The target is a MarR family transcriptional regulator from Burkholderiaceae.

Target sequence: MYDMRLDPQGNLLPGKTWDDSPGLPPAEAEMVLSMLDVPITIDRCFVQICGDLAAAAMLTELSTVESETGRHHDWLQVAPDEFARRLALTQSQQRAARRLLRSKGLIAHRRRKTLLADEFRILWPAVLALLQRKAEERTAHIVWPPVRPGQPQQLNQLQEVQS

Starting nanobody, numbered sequentially rather than by an antibody scheme: QVQLVESGGGLVQAGGSLRLSCVVSGSFSDNYIAGWYRQAPGKQRELVAAILPTGIIVYVDSVKGRFTISKDNAKKTVYLQMNSLKPEDTADYFCNLDVIGDDGIPVWGQGTQVTVSS

The two are predicted to dock like this:
């Protein structure tokens, strides 16, 4: 049941509906929403270790493909069209992202002539090593131990806290 | 052709120690990751420890401080020293050598069983 109470300015008042839903969007908004694709998801931790959004997006997508296919610790096939479709990356952007990931030792990449397909492998030990290093860098930026009442405060040169 | 042979597994009581060895034969580039993985029944294979080409070593949190990965280049052997073993460490342990490059492939050993009794 829809409750259509309005204030004097014509705005919908807060009211109870059967499921507490607001009104439907205009027909034009429904057309736009039906055209929207799935959002691009990028893991924040991958952005931190890659230093690049496109590279992080590619690494995130590869991790998703690995999980969905169950091909753990094995070669993953991902077509350039699939990266373009899912990540909105041009071939040039994909090449740059791949080169960055390879240069950091985070992936292996090969092209199989017999399959005419690119194959990728996430080098998880290297990914984990960088993630752990970034976590340690954040902890090192924290003043330790915290200054407590009654403790002599040392003249501390914690550069990361002040920059 | 690269081959890996693991040894050193067995039955041990909780709190005990084992040392796993992985002998690598064949010819391959120096650009590789050497690692130990484990797989318990009904679970996915998971990383335990690895040595990166840079010499950086990584451990999964559950084994830090208890396990030590090392290698001896002269003997072409990768080791996993396992101390303070717990029943949850029970698994098949696999050596992995992951040669990085355009024609690189991951190479796996056959595994060695470690069983930790309570």
């Amino acid at each position: 049941m829809y409750d259509m109470r309005l204030d004097p300015q014509g705005n919908l008042l807060p009211g109870k509906t059967w499921d507490d839903s607001p009104g439907l969007p205009p027909a034009e908004a429904e057309m736009v929403l039906s055209m929207l694709d799935v959002p691009i998801t990028i893991d924040r931790c991958f952005v931190q270790i890659c230093g690049d959004l496109a590279a992080a997006a590619m690494l995130t997508e590869l991790s998703t493909v690995e999980s969905e296919t169950g091909r753990h610790h094995d070669w993953l096939q991902v077509a350039p069209d699939e990266f373009a479709r899912r990540l909105a990356l041009t071939q040039s952007q994909q090449r740059a992202a791949r080169r960055l990931l390879r240069s950091k030792g985070l992936i292996a990449h090969r092209r199989r002539k017999t399959l005419l397909a690119d194959e990728f492998r996430i080098l998880w030990p290297a990914v984990l090593a960088l993630l752990q290093r970034k976590a340690e860098e954040r902890t090192a930026h924290i003043v330790w131990p915290p200054v407590r009442p009654g403790q002599p405060q040392q003249l501390n040169q914690l550069q990361e806290v002040q920059s | 052709q690269v081959q890996l042979v693991e040894s050193g597994g067995g039955l041990v009581q909780a709190g005990g120690s084992l040392r796993l060895s992985c002998v690598v034969s064949g010819s391959f580039s120096d650009n590789y990751i050497a690692g130990w993985y484990r797989q318990a029944p009904g679970k996915q294979r998971e990383l335990v420890a690895a040595i990166l080409p840079t010499g950086i070593i990584v451990y999964v949190d559950s084994v830090k401080g208890r396990f030590t990965i090392s290698k001896d280049n002269a003997k072409k052997t990768v080791y996993l020293q396992m101390n303070s073993l717990k029943p949850e460490d029970t698994a098949d342990y696999f050596c992995n050598l992951d040669v990085i490059g355009d024609d690189g492939i991951p190479v796996w050993g056959q595994g060695t069983q470690v069983t930790v009794s309570s």

All structures and binding effects here are computed predictions, so experiments might show something different.

## Round 1: p.Gly104Thr

Would p.Gly104Thr, in the binder's CDR3 loop, strengthen its predicted grip?

Result: No, predicted binding stays roughly where it was. Like glycine, threonine only grazes target Trp75 and Arg110, though it also brushes Arg121. Meanwhile, binder Ile100 leaves target Leu123, and binder Asp102 loses its salt bridge to target Arg102. The starting design remains the baseline.

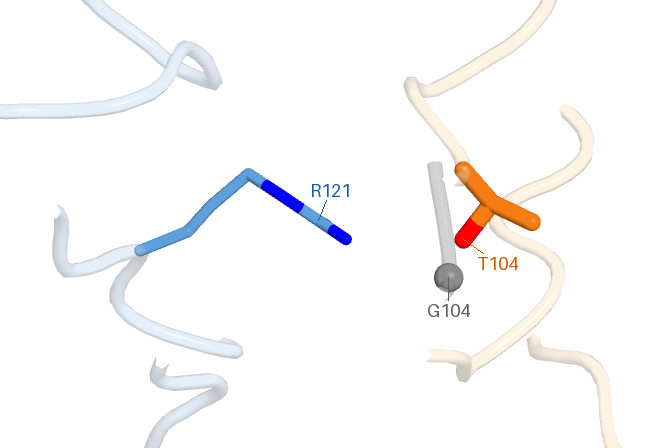
Replacement p.Gly104Thr near target Arg121, with the old side chain gray, the new one orange and the target blue. Here and below, any dashes link polar atoms that lie close in one sampled model; only those that persist from model to model count as bonds in the text.

## Round 2: p.Leu52Tyr

How would modelled binding shift with p.Leu52Tyr in CDR2?

Result: It is predicted to weaken sharply. Leucine rests against Pro125 and Ala126 on a target helix, whereas the tyrosine variant cannot be reliably placed. Its larger, polar-tipped ring may fit this nonpolar patch poorly.

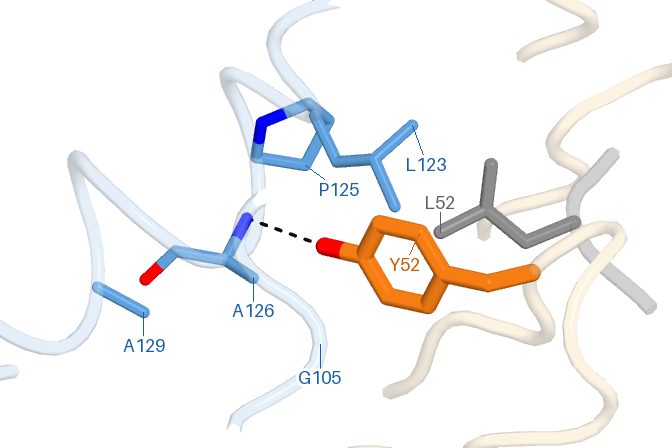
Replacement p.Leu52Tyr with target Leu123, Pro125, Ala126 and Ala129.

## Round 3: p.Pro106His

Does p.Pro106His in CDR3 gain or lose predicted affinity?

Result: It gains predicted affinity and becomes the baseline. Proline lies against Arg121 on a target strand, but its side chain cannot form hydrogen bonds. Histidine keeps that contact and adds a hydrogen bond to the arginine, which probably explains the gain.

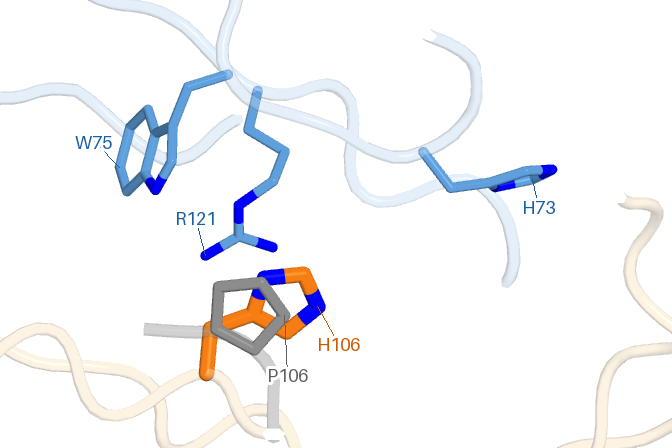
Replacement p.Pro106His with target His73, Trp75 and Arg121.

## Round 4: p.Leu52Gly and p.His106Phe

Should p.Leu52Gly with p.His106Phe be considered a downgrade?

Result: Yes, a large predicted downgrade, with no dependable binding geometry. Glycine removes the side chain covering target Pro125 and Ala126, and phenylalanine cannot reproduce the hydrogen bond to target Arg121. Either could be responsible.

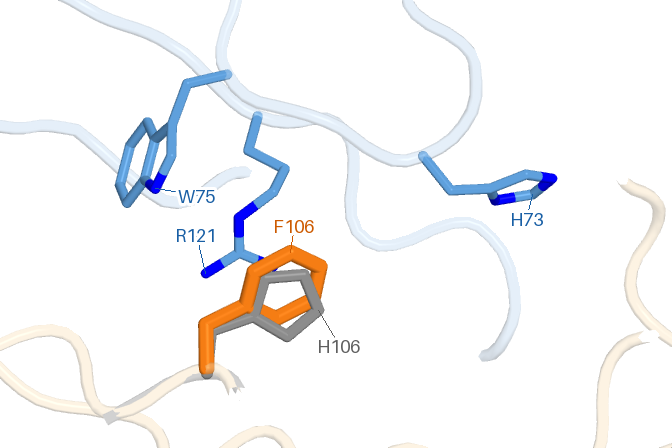
Replacement p.His106Phe, overlaid on the earlier pose, with target His73, Trp75 and Arg121.

## Round 5: p.Tyr59Glu

What's p.Tyr59Glu in CDR2 likely to do to binding?

Result: Likely nothing, the prediction says, so the baseline stands. Both residues hydrogen-bond to target Gln132 through the backbone, which may be why such different side chains are tolerated.

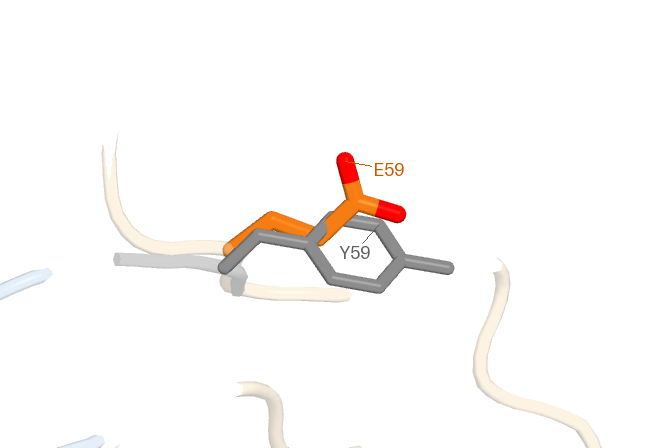
Replacement p.Tyr59Glu, with no target residue close enough to draw.

## Round 6: p.Asp98Trp and p.His106Asp

Would p.Asp98Trp with p.His106Asp, both in CDR3, tighten the modelled grip?

Result: No, the predicted grip weakens greatly, and no credible complex emerges. In the baseline, target Arg121 forms a salt bridge with binder Asp98 and a hydrogen bond with binder His106. Replacing both plausibly dismantles that arrangement, and the new aspartate does not rescue it.

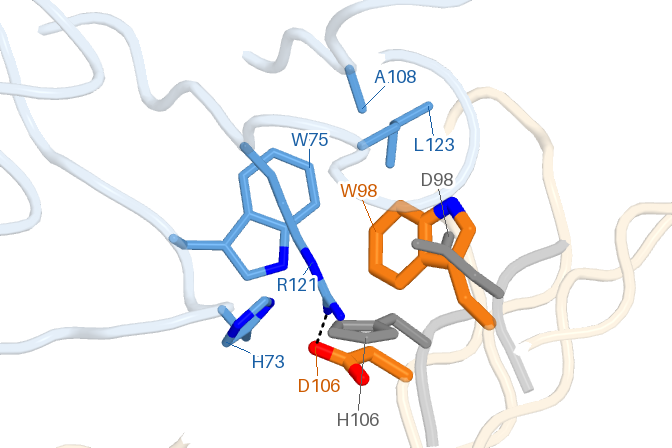
Replacements p.Asp98Trp and p.His106Asp with target Trp75, Arg121 and Leu123.

## Round 7: p.Ala50Val

How would computed binding shift if CDR2 took on p.Ala50Val?

Result: It is expected to weaken severely. Alanine's methyl group sits against target Pro125, and with valine the binder finds no convincing position. The space seems too tight for a branched side chain.

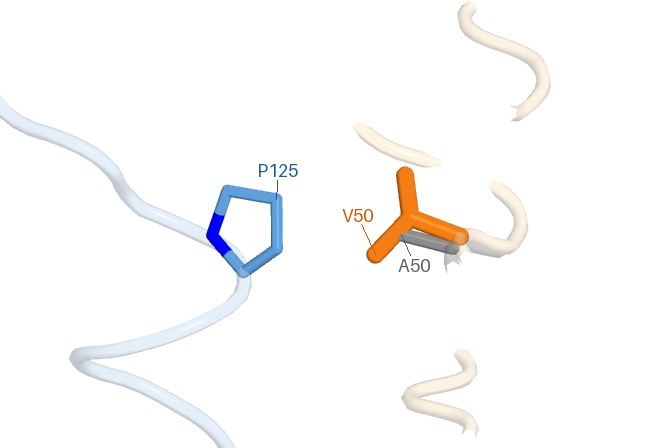
Replacement p.Ala50Val, overlaid on the earlier pose, with target Pro125.

## Round 8: p.Ile33Asn and p.Leu52Pro

Does pairing p.Ile33Asn in CDR1 with p.Leu52Pro raise or lower predicted affinity?

Result: Predicted affinity falls steeply. Both original residues touch target Pro125, while the variant's placement is uncertain. Asparagine brings polarity to a nonpolar contact and proline may distort CDR2, but their effects cannot be separated.

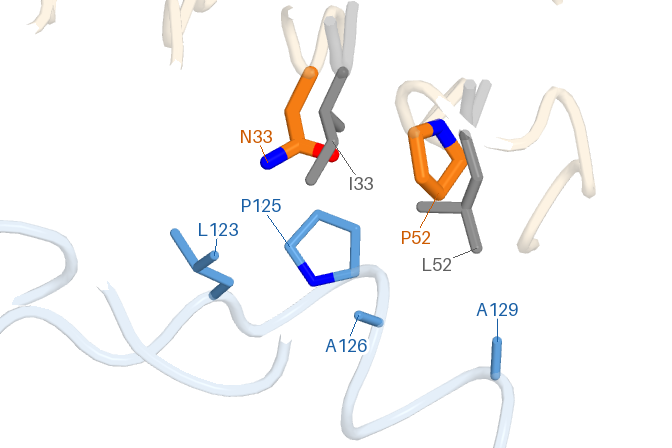
Replacements p.Ile33Asn and p.Leu52Pro with target Leu123, Pro125 and Ala126.

## Round 9: p.Ile56Val and p.Val58Glu

Is p.Ile56Val with p.Val58Glu, both in CDR2, a step down from the baseline?

Result: Yes, a predicted step down. Binder position 56 skims target Ala129 and Arg133 either way. Binder Glu58 keeps valine's contact with target Leu128 but loses Ala129. The binder also shifts, breaking its Tyr59 backbone hydrogen bond to target Gln132. A charge may suit this nonpolar helix face poorly, though neither replacement is tested alone.

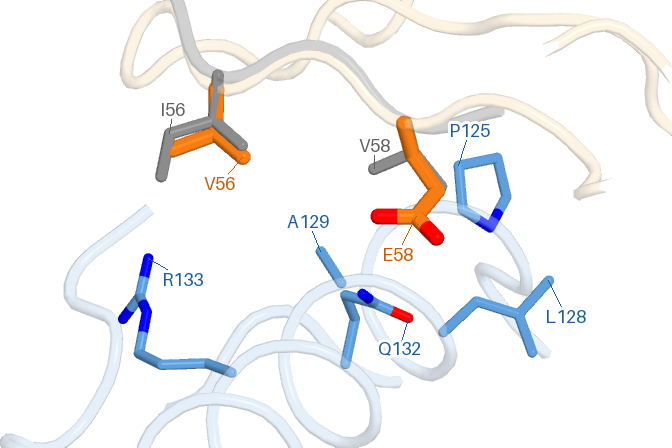
Replacements p.Ile56Val and p.Val58Glu with target Leu128, Ala129, Gln132 and Arg133.

## Round 10: p.Ile100Leu and p.Gly104Pro

What are p.Ile100Leu and p.Gly104Pro in CDR3 likely to do to binding?

Result: They are predicted to enhance it, and both join the baseline. In the previous baseline, neither position holds a steady contact. Now binder Leu100 meets target Leu123, and binder Pro104 lies against target Trp75. Added nonpolar contact and perhaps a stiffer loop could explain the gain, which belongs to the pair.

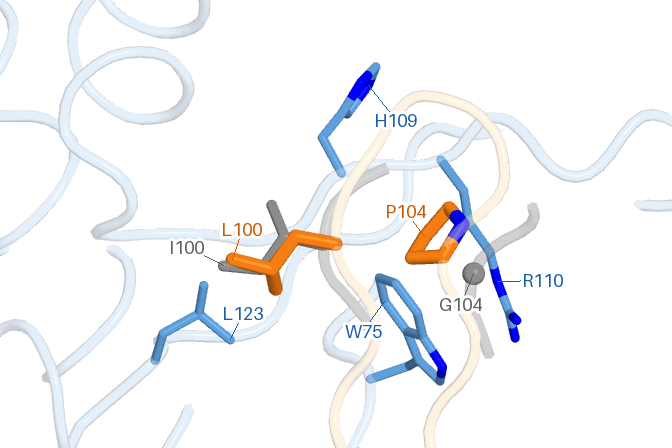
Replacements p.Ile100Leu and p.Gly104Pro with target Trp75 and Leu123, the old binder overlaid on the new pose.

## Round 11: p.Ala50Ile and p.Tyr59Val

Would p.Ala50Ile with p.Tyr59Val strengthen the predicted grip?

Result: No, the modelled grip is far weaker. The baseline's contacts with target Pro125 and Gln132 give way to an unresolved complex. Crowding at binder position 50 is the likelier cause, since valine alone there is already damaging.

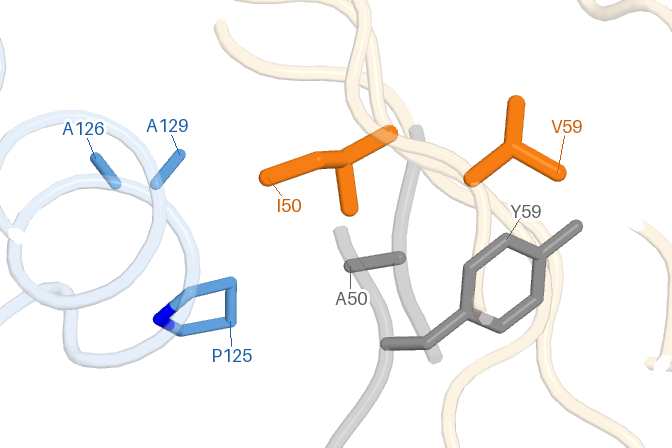
Replacements p.Ala50Ile and p.Tyr59Val with target Pro125, Ala126 and Ala129.

## Round 12: p.Ser29Pro

How would modelled binding respond to p.Ser29Pro in CDR1?

Result: It is predicted to hold steady, and serine stays. Neither residue consistently reaches the target. Binder Pro104 picks up a contact with target Ala108, without evident benefit.

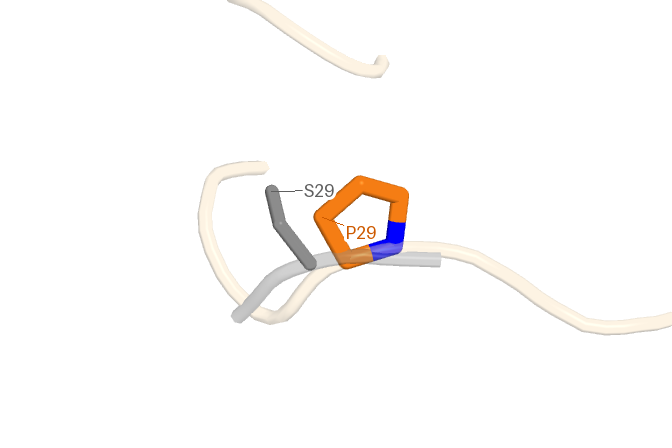
Replacement p.Ser29Pro, with no target residue near enough to show.

## Round 13: p.Leu52Ile and p.His106Arg

Does p.Leu52Ile with p.His106Arg gain or lose computed affinity?

Result: It loses computed affinity. Isoleucine keeps target Ala126 but trades Pro125 for Ala129. Arginine hydrogen-bonds to the backbone of target His73 instead of to Arg121, while binder Arg45 and Trp108 lose their His73 contacts. It also puts a positive charge beside target Arg121, so repulsion may contribute.

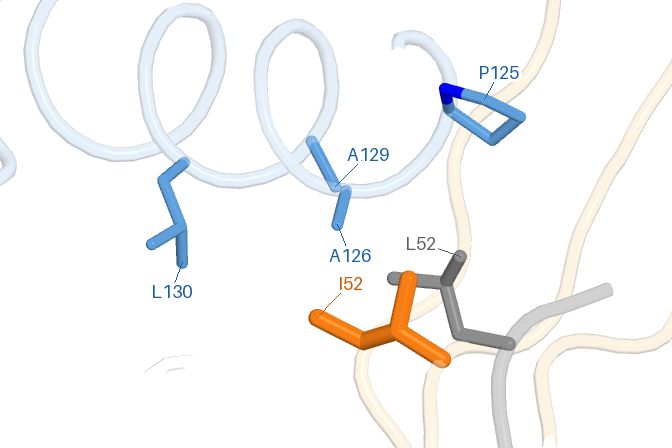
Replacement p.Leu52Ile with target Pro125, Ala126, Ala129 and Leu130.

## Round 14: p.Asp98Tyr and p.Leu100Arg

Should p.Asp98Tyr with p.Leu100Arg count as a downgrade?

Result: Yes, a major predicted downgrade. The salt bridge to target Arg121 and the contact with Leu123 disappear, and the binder docks differently. Tyrosine now meets target Leu131 and Ala135, while arginine forms a salt bridge with target Asp43 and touches Cys45. These new contacts apparently cannot make up for the old ones.

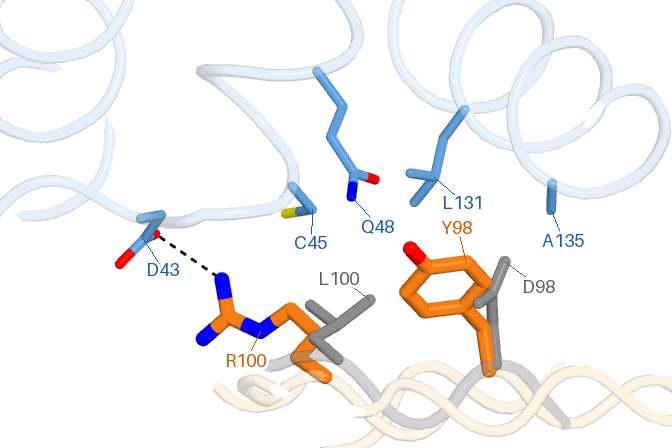
Replacements p.Asp98Tyr and p.Leu100Arg with target Asp43, Cys45, Leu131 and Ala135, the old binder overlaid on the new pose.

## Round 15: p.Leu52Phe

What's p.Leu52Phe likely to do to binding?

Result: It is predicted to diminish it. Phenylalanine still covers target Pro125 and Ala126, but binder Ile33 and Leu100 both lose target Leu123. Accommodating the ring may cost contacts elsewhere.

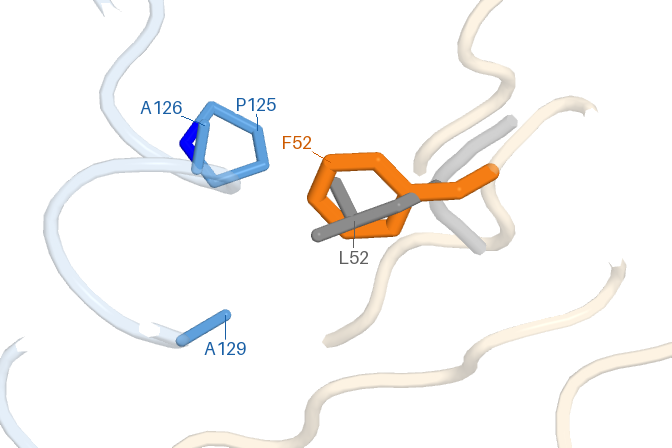
Replacement p.Leu52Phe with target Pro125, Ala126 and Ala129.

## Round 16: p.Leu52Asp

Would p.Leu52Asp improve the modelled grip?

Result: No, the predicted grip is much weaker. Aspartate fails to hold leucine's contacts with target Pro125 and Ala126, and binder Arg45 loses its backbone hydrogen bond to target His73. A short, charged side chain probably prefers water to this nonpolar surface.

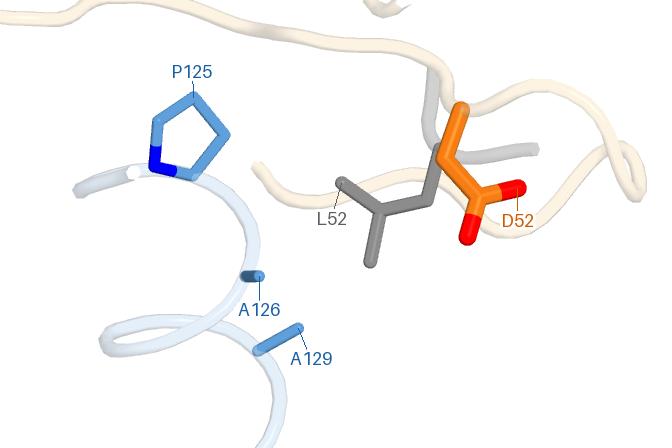
Replacement p.Leu52Asp with target Pro125, Ala126 and Ala129.

## Round 17: p.Val58Leu and p.Asp102Gln

How would computed binding shift with p.Val58Leu in CDR2 and p.Asp102Gln in CDR3?

Result: It is expected to drop sharply, leaving no trustworthy arrangement. Leucine may be too long where valine fits against target Pro125, Leu128 and Ala129, and neutral glutamine cannot keep the salt bridge to target Arg102. Either or both could matter.

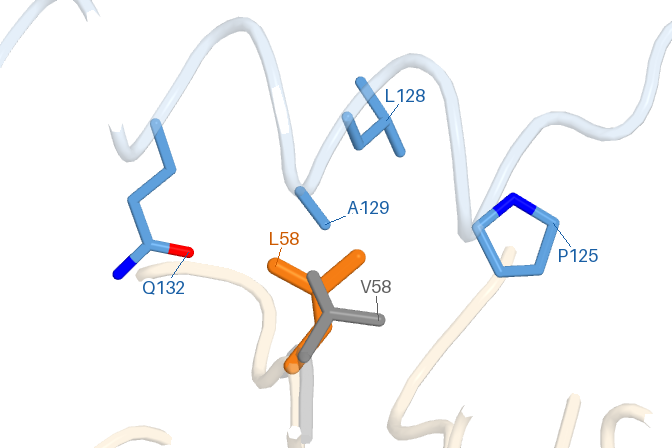
Replacement p.Val58Leu with target Pro125, Leu128, Ala129 and Gln132.

## Round 18: p.Leu52Ile and p.Tyr59Ile

Does p.Leu52Ile with p.Tyr59Ile gain or lose predicted affinity?

Result: Neither; predicted affinity is about the same, so the baseline stays. Binder Ile52 retains target Pro125 and Ala126, while binder Ile59 merely brushes target Gln132, without the hydrogen bond. As the binder shifts, its Asp98 gains target Leu123, its Gln44 loses target His72, and its Val58 loses target Pro125. Tolerance of Ile52 here suggests that the arginine is the larger problem in round 13.

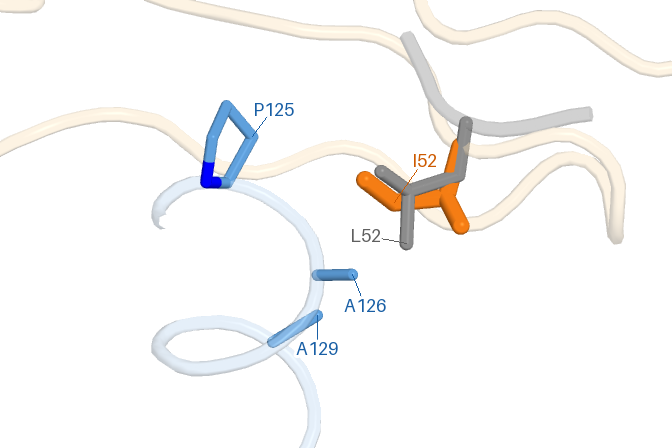
Replacement p.Leu52Ile with target Pro125, Ala126 and Ala129.

## What the predictions favor

The best design carries p.Ile100Leu, p.Gly104Pro and p.Pro106His. It is predicted to bind better than the start, with moderate confidence in its modelled interface.

Final sequence: QVQLVESGGGLVQAGGSLRLSCVVSGSFSDNYIAGWYRQAPGKQRELVAAILPTGIIVYVDSVKGRFTISKDNAKKTVYLQMNSLKPEDTADYFCNLDVLGDDPIHVWGQGTQVTVSS

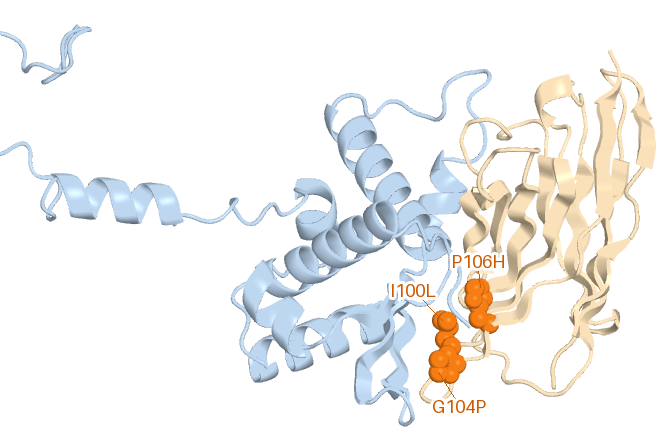
The final complex, with the target pale blue, the binder pale orange and side chains that differ from the start as orange spheres.

Around target Pro125, the predictions favor closely fitted nonpolar side chains: binder Ile33, Leu47, Val58, a small Ala50, and leucine or perhaps isoleucine at 52. In CDR3, they favor acidic Asp98 and hydrogen-bonding His106 around target Arg121, and acidic Asp102 opposite target Arg102. Nonpolar Leu100 and Pro104 in the binder help as a pair, meeting target Leu123 and Trp75.

Binder framework residues Tyr37, Gln44, Arg45 and Trp108 hold the target loop at His72 and His73, though their alternatives are untested. Binder positions 29 and 59 appear more forgiving.

On the binder, the predictions argue against extra bulk at 50 and aromatic or acidic residues at 52. Combined replacements also suggest, less firmly, avoiding negative charge at 58, positive charge at 106, and the loss of either salt-bridging aspartate.